The binder covers a patch of a bacterial acetyltransferase, a ribosomal protein N-acetylase, where the target's N-terminal strand and adjoining loops lie beside a helix. The surface mixes nonpolar side chains with charged and polar ones.

Target sequence: MVILRTPRLYIRKIQTDDYSSVCSILQDIDVMYAWEHAFSDEEVVQWIDENIMRYNRDGYSYWAIIEKASDKLIGVTGLISERADNENYVGVGYIYQKSYWGNGYAFEAASACVDYAFHILHQNEITAQIRPENTASRKVAERLGMSLKKQFIRHYKNKDIPHLLYSRTI

Starting design, an 86-residue minibinder: PYERLLRKAEEIERSGDLTPYEREFARQARELLQEVYAKFQRGEPIDYDRIYAFIMRFIDASDSRLMDLLQDVLFNFFWFLIYPND

Here is the predicted structure of the unmutated complex.
């Protein structure tokens, strides 16, 4: 079932048969550089299962982003319940196959998701958690009308990694 | 793009392939688009929550090719209202 549409995209729930397409995104180290970790086969399965569980729990999570012209799953974008600096937020995340970068797809899909959050889910604030060096992701957040709210540290694989919390309120 | 999308909604409403229930939703969609476009042209505020409420109620109405096309028209019209240069 299609949840949202944009001029070039369909947005729907991720399904278990999306496995191969999701692998092409989450197992690409160039795409997953900010996580310093490309996913294993088992981690992709667990990630898909986690999103499906979150649809039932929260009513949202990452969604499959389908390019209308090709009917291909080109990325994942959605709304995610998450924590930053001991506070709870609803964030927007966007991860795309490298070959589709630079076409405005992340902004297009994320815009639709943020609008859904404000007008359907009646959220008052949407955030994005982004590493400072990820300039592409920061530009998308800025185009979404987000402003830098604060910086915080995430502890990941024995590292302290600075992150930026971008925010937009309704 | 607004007038083209309005014409498409009118074409879908007049299709012989709609059930009476689907035709009523297509009629309501066309009227909503006409009302919203008129307000947009006059520079009047647009009630986005009302638009989204209609879309969400409509999503469950029917699973047919013509209703799928009408959903695409509604979402694209709404997109161009929010992002007029995209």
């Amino acid at each position: 079932m299609v949840i949202l549409r944009t001029p070039r995209l369909y947005i729907r729930k991720i399904q278990t048969d999306d496995y191969s397409s999701v692998c092409s995104i989450l197992q690409d180290i160039d795409v997953m550089y900010a996580w310093e970790h490309a996913f294993s086969d088992e981690e992709v399965v667990q990630w898909i299962d986690e999103n499906i569980m979150r649809y039932n729990r929260d009513g949202y999570s990452y969604w499959a982003i389908i390019e209308k012209a090709s009917d291909k799953l080109i990325g994942v974008t959605g709304l995610i319940s998450e924590r930053a600096d001991n506070e709870n937020y609803v964030g927007v995340g966007y991860i795309y196959q490298k070959s589709y970068w630079g076409n405005g797809y992340a902004f297009e899909a994320a815009s639709a998701c943020v609008d859904y959050a404000f007008h359907i889910l009646h959220q008052n604030e949407i955030t994005a958690q982004i590493r400072p060096e990820n300039t592409a992701s920061r530009k998308v957040a800025e185009r979404l009308g987000m402003s830098l709210k604060k910086q915080f540290i995430r502890h990941y694989k024995n590292k302290d990694i600075p992150h930026l919390l971008y925010s937009r309120t309704i | 793009p607004y007038e083209r999308l309005l014409r498409k909604a009118e074409e879908i409403e007049r299709s012989g392939d709609l059930t009476p229930y689907e035709r009523e939703f297509a009629r309501q969609a066309r009227e909503l688009l006409q009302e919203v476009y008129a307000k947009f042209q006059r520079g009047e505020p647009i009630d986005y929550d009302r638009i989204y409420a209609f879309i969400m109620r409509f999503i469950d109405a029917s699973d047919s090719r013509l209703m799928d096309l009408l959903q695409d028209v509604l979402f694209n019209f709404f997109w161009f209202l929010i992002y007029p240069n995209d």

At the start, binder helix 3 rests against target His119 and Ile120, while helix 4 and the loop after it reach from target Arg5 across to Asp115. All structures and binding outcomes here are computer predictions, not measurements. Each round edits the working design, meaning the best variant so far.

Round 1 makes D68N, L69A and F78V, and predicted affinity stands far above that of the starting design. Binder Asp68 forms a salt bridge with target Arg5, whereas Asn68 only grazes it, and binder Asp72 now also packs against that arginine. Binder positions 69 and 78 have no lasting target contact before or after. The contacts do not readily explain so large a gain, and no single edit can be credited. All three enter the working design.

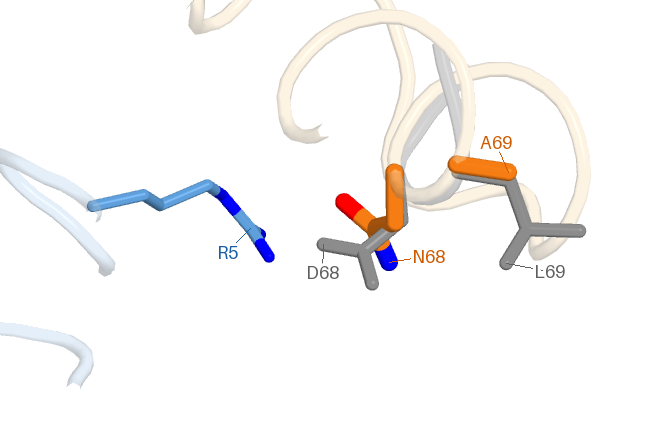
D68N and L69A with target Arg5, showing old side chains in gray, new ones in orange and the target in blue. Throughout, dashed lines are the polar contacts of just the one model drawn; a bond that most other predictions lack is treated as absent in the text.

For the D72Y, W79I variant of round 2, predicted affinity declines sharply. In the working design, Asp72 forms salt bridges with target Arg5 and Lys68, and the binder's Trp79 lies against target Thr6, Pro7, Glu108 and Ser111. The variant cannot be placed reliably on the target and is dropped. The lost charge, the lost ring or both may be responsible.

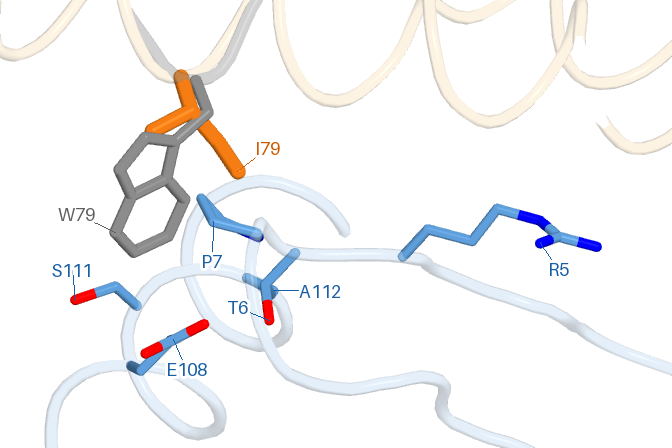
W79I laid onto the earlier design's pose, with target Thr6, Pro7, Glu108 and Ser111.

In round 3, D72E with Y83W is harmful to predicted binding. Binder Glu72 keeps the salt bridges that aspartate makes. Binder Trp83 still rests on target Phe107 and Ser111 but lacks the tyrosine's hydrogen bond to target Asp115. That missing bond is the likelier cause, although the edits are not tested apart. Neither is kept.

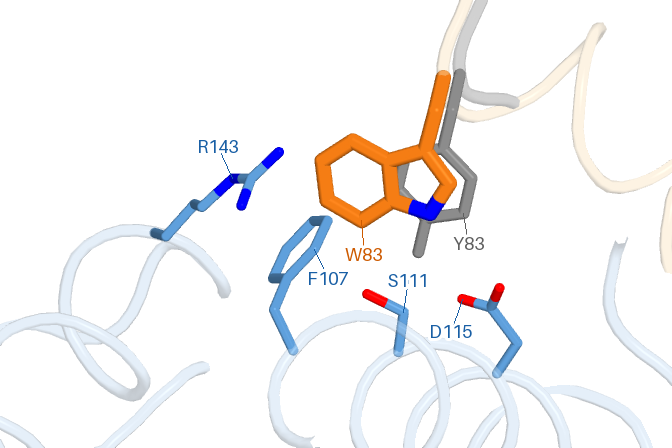
Y83W with target Phe107, Ser111, Asp115 and Arg143.

Modelled affinity after Y83A, in round 4, stands far below that of the working design, and no dependable binding geometry emerges. A methyl group cannot reproduce binder Tyr83's hydrogen bond to target Asp115 and is probably too short to replace its packing against target Phe107 and Ser111. Tyrosine stays.

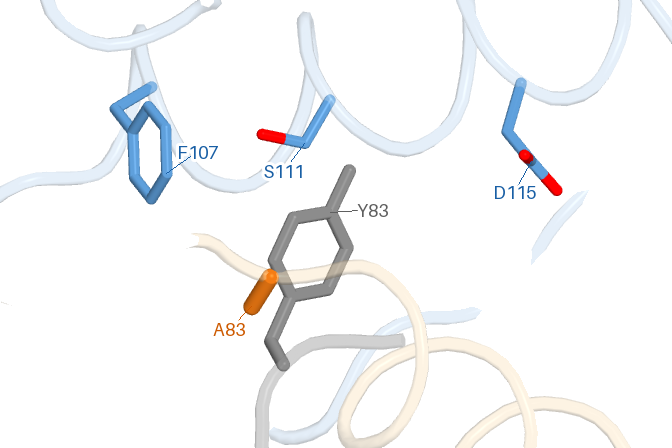
Y83A with target Phe107, Ser111 and Asp115.

For the Y21Q variant of round 5, predicted affinity improves. Binder position 21 is in helix 2, and neither tyrosine nor glutamine makes consistent contact with the target, so the contacts offer no explanation. Y21Q joins the working design.

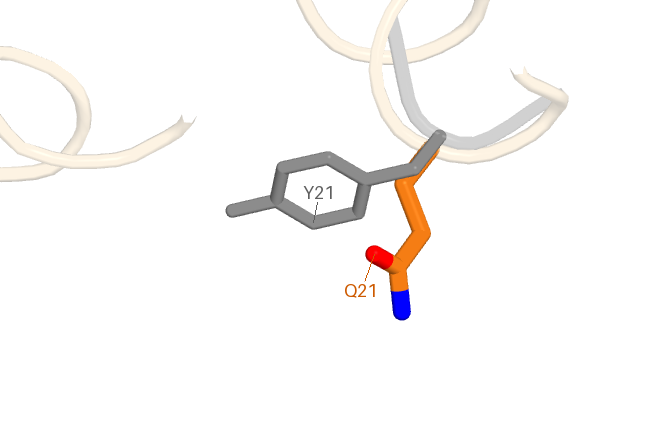
Y21Q, with no target residue near enough to be drawn.

Round 6 tries W79M, which is very harmful to predicted binding. Binder Trp79, on helix 4, spans the target from Thr6 and Pro7 to Glu108 and Ser111; with methionine, the binder's placement becomes uncertain. Methionine is also hydrophobic, so this site probably depends on the breadth and rigidity of the indole ring. The edit is discarded.

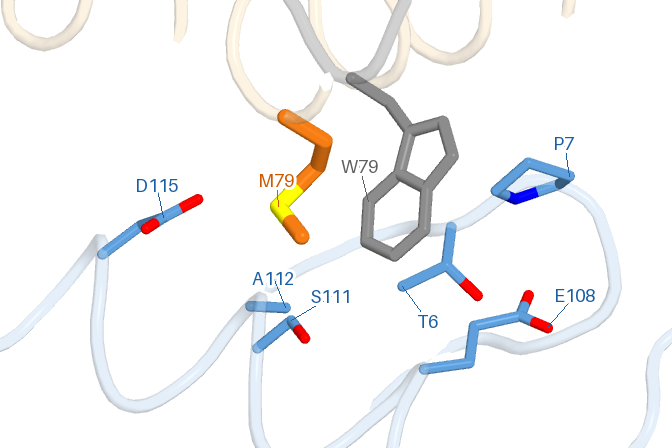
W79M with target Thr6, Pro7, Glu108 and Ser111.

After D49N and I82E in round 7, computed affinity stands below that of the working design. Binder Asn49 preserves the aspartate's hydrogen bond to target His119. On helix 4, binder Ile82 only brushes target Asp115, and Glu82 brings a second negative charge close to it. Repulsion plausibly accounts for the decline, which comes despite a new salt bridge from binder Asp86 to target Arg143. Both edits are set aside.

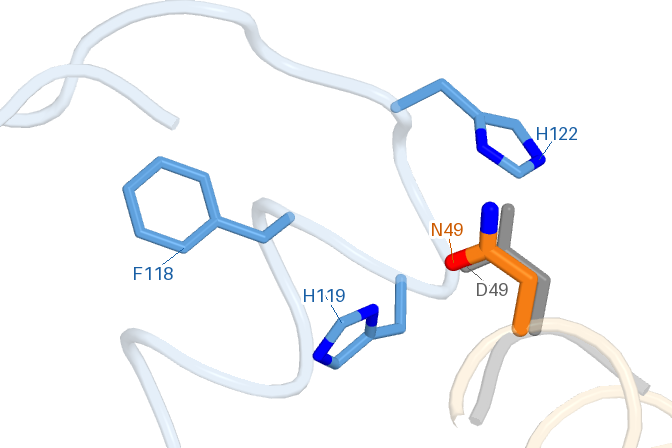
D49N with target Phe118, His119 and His122.

For round 8's D49N, N76Q, W79K variant, expected affinity falls steeply, and no trustworthy complex is obtained. Beforehand, binder Asp49 hydrogen-bonds to target His119, and binder Asn76 skims target Thr6, Pro7 and Lys68. Trading the binder's broadly packed Trp79 for a thin, charged lysine is the main suspect, given round 6, though the other edits may contribute. None is retained.

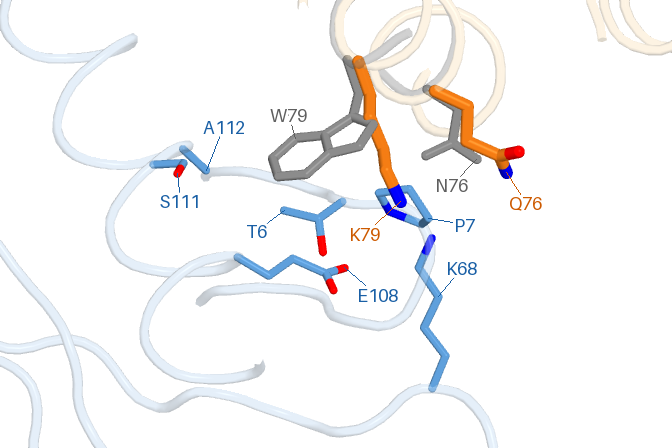
W79K and N76Q laid onto the earlier design's pose, with target Thr6, Pro7, Lys68 and Glu108.

Round 9 pairs Y52Q with I59Y, and the pair badly harms predicted binding. On helix 3 of the working design, Tyr52 lies against target His119 and Ile120, and Ile59 against target Ile3. The variant has no well-defined position on the target and is dropped. Glutamine may supply too little packing surface, or tyrosine may fit poorly beside the target's strand; this round cannot separate the two.

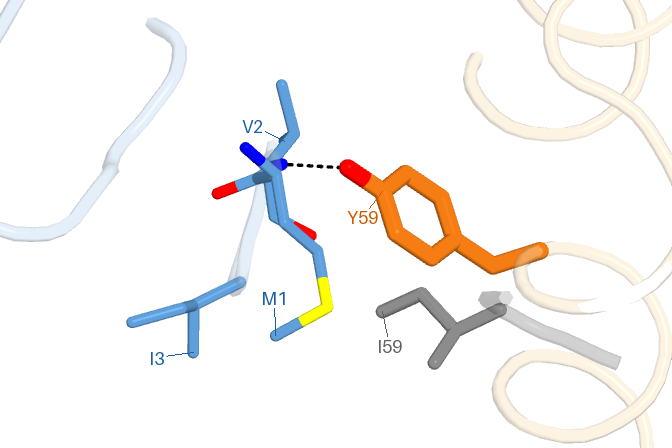
I59Y with target Met1, Val2 and Ile3.

Predicted affinity after D72Q, F75Y and D86Q, in round 10, sits far below that of the working design, which stays unchanged. The new contacts are too uncertain to read, so only the old ones offer clues. D72Q removes the charge that pairs with target Arg5 and Lys68, and F75Y adds a hydroxyl to a ring seated on target Leu4 and Arg5. Either seems a likelier cause than the loss of binder Asp86, which hardly reaches target Phe107 and Arg143.

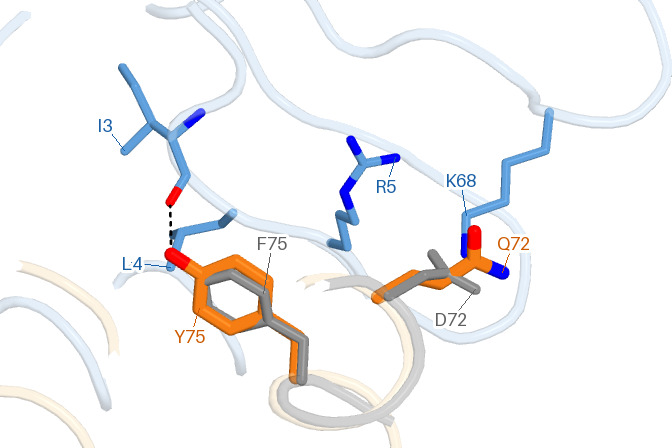
F75Y and D72Q with target Ile3, Leu4, Arg5 and Lys68.

For the D49T, F75L, I82T variant of round 11, modelled affinity drops heavily, with no reliable bound arrangement. The edits alter the binder's hydrogen-bond partner for target His119, its ring on target Leu4 and Arg5, and its marginal contact with target Asp115. Together with round 10, this suggests that binder Phe75 matters, though neither round isolates it. The variant goes no further.

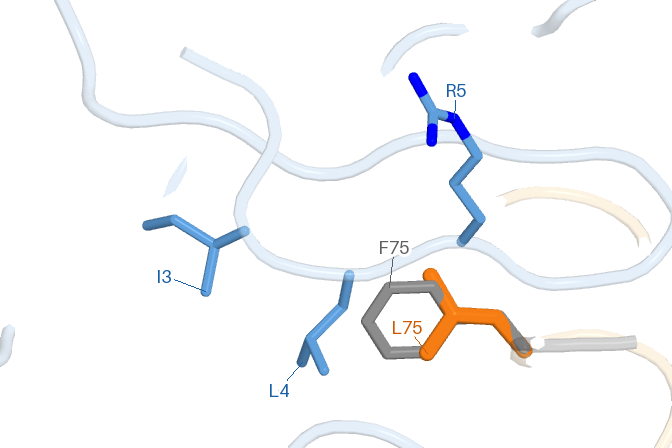
F75L with target Ile3, Leu4 and Arg5.

In round 12, Y48T is strongly detrimental to predicted binding. Binder Tyr48, on helix 3, leans on target His119, while the short threonine scarcely reaches it. Binder Asp49 picks up some packing against the histidine, apparently too little to compensate. Position 48 seems to need enough length and bulk to meet the imidazole ring, and the edit is not kept.

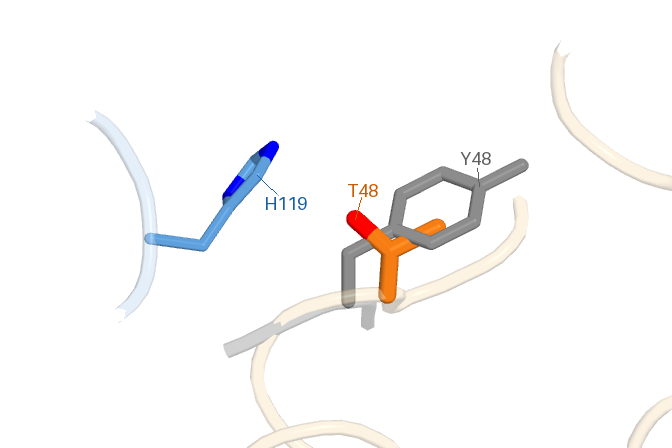
Y48T with target His119.

Computed affinity after round 13's Y48L and I59K stands about level with that of the working design. Binder Leu48 maintains the packing against target His119, suggesting that this contact does not require an aromatic ring. Binder Lys59 exchanges the isoleucine's contact with target Ile3 for a hydrogen bond to the backbone of target Val2. The edits could each be neutral or could offset one another, and neither is carried forward.

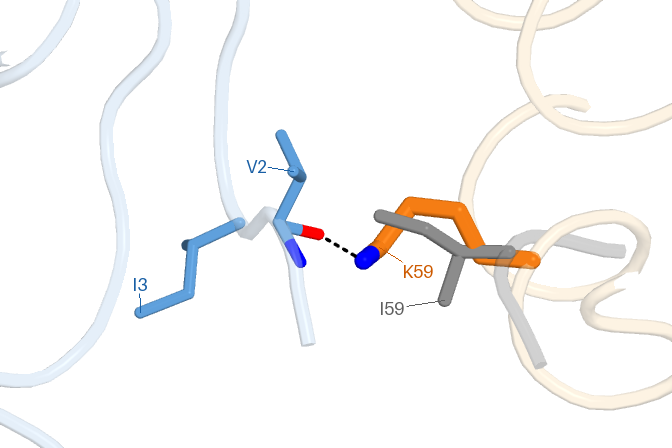
I59K with target Val2 and Ile3.

For the I82K, Y83R variant of round 14, predicted affinity improves. Where binder Ile82 makes only glancing contact, Lys82 lies along target Asp115, forms a salt bridge with it and hydrogen-bonds to target His119. Binder Arg83 gives up the tyrosine's packing against target Ser111 but replaces its hydrogen bond to Asp115 with a salt bridge.

Positive charge appears to suit this carboxylate, although the gain cannot be divided between the edits. That reading fits the decline with binder Glu82, and at position 83 both tyrosine and arginine make a polar link to target Asp115 that is not seen with tryptophan or alanine. Both edits enter the working design.

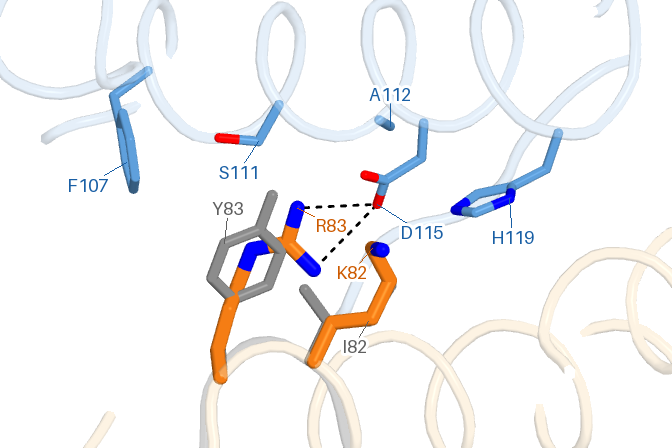
Y83R and I82K with target Phe107, Ser111, Asp115 and His119.

In round 15, F58V, Q71A and D86Q together are largely inconsequential for predicted binding. Binder Gln71 packs against target Arg5 and hydrogen-bonds to it, whereas Ala71 is almost out of reach. A hydrogen bond from binder Asn68 to the same arginine, present in the working design at this stage, also disappears. Binder positions 58 and 86 have no persistent target contact in either version. The lost bonds therefore look dispensable in this setting, but the edits are not adopted.

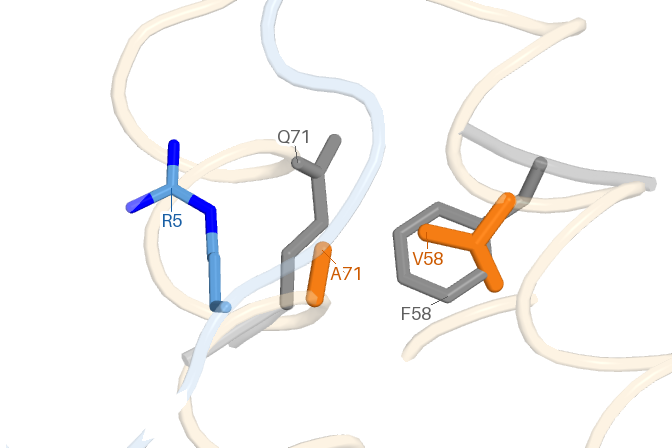
Q71A and F58V with target Arg5.

After N68A, N76S and W79I in round 16, expected affinity stands far below that of the working design. The edits replace binder Asn68, hydrogen-bonded to target Arg5, along with the binder's lightly engaged Asn76 and extensively packed Trp79. No credible placement on the target results. Since round 15 tolerates losing the Asn68 bond, the missing tryptophan is the most plausible cause. The variant is discarded.

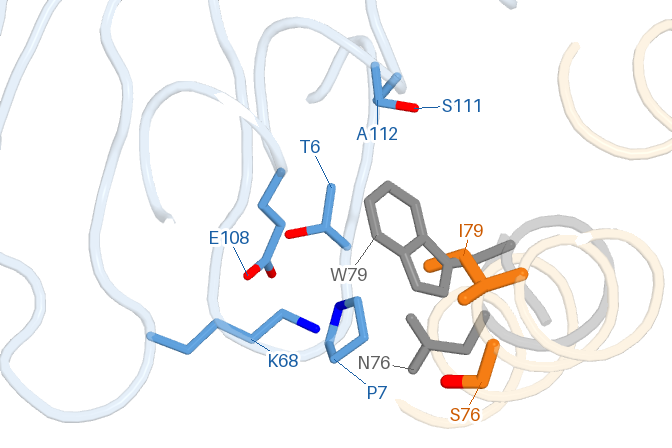
W79I and N76S laid onto the earlier design's pose, with target Thr6, Pro7, Lys68 and Glu108.

The best design overall is the one from round 14, carrying Y21Q, D68N, L69A, F78V, I82K and Y83R. Its predicted binding is far better than that of the starting design, and its interface is modelled with confidence.

Final sequence: PYERLLRKAEEIERSGDLTPQEREFARQARELLQEVYAKFQRGEPIDYDRIYAFIMRFIDASDSRLMNALQDVLFNFVWFLKRPND

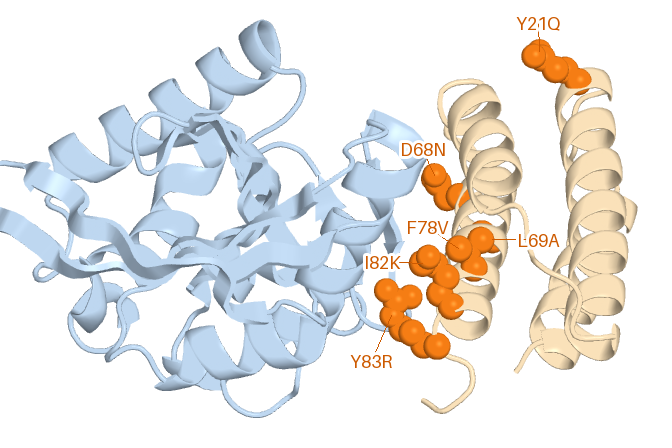
The whole final complex, with the target in pale blue, the binder in pale orange and side chains that differ from the start as orange spheres.

Against this target, the predictions favor a packed, largely aromatic interface flanked by complementary charges. On binder helix 4 they favor tryptophan at 79, bridging the target's strand and helix; every variant without it fares far worse. Phenylalanine at 75, over target Leu4 and Arg5, and an acidic side chain at 72, facing target Arg5 and Lys68, also appear preferred, though that evidence comes from combined edits. Near target Asp115, the favored binder pair is Lys82 and Arg83.

On binder helix 3, the predictions favor a side chain at 48 large enough to pack against target His119, such as tyrosine or leucine. In the best design, binder Asp49, Tyr52 and Met56 complete the cover of target His119 and Ile120, and binder Ile59 meets target Ile3. Binder positions 59 and 71 seem to allow some variation, with lysine and alanine respectively tolerated in combination with other edits. The edits at 21, 68, 69 and 78 accompany predicted gains that the contacts do not explain. The choices to avoid, on these predictions, are replacing the ring at 79, shrinking 48 or 83 to a small side chain, and probably neutralizing 72 or placing a negative charge at 82.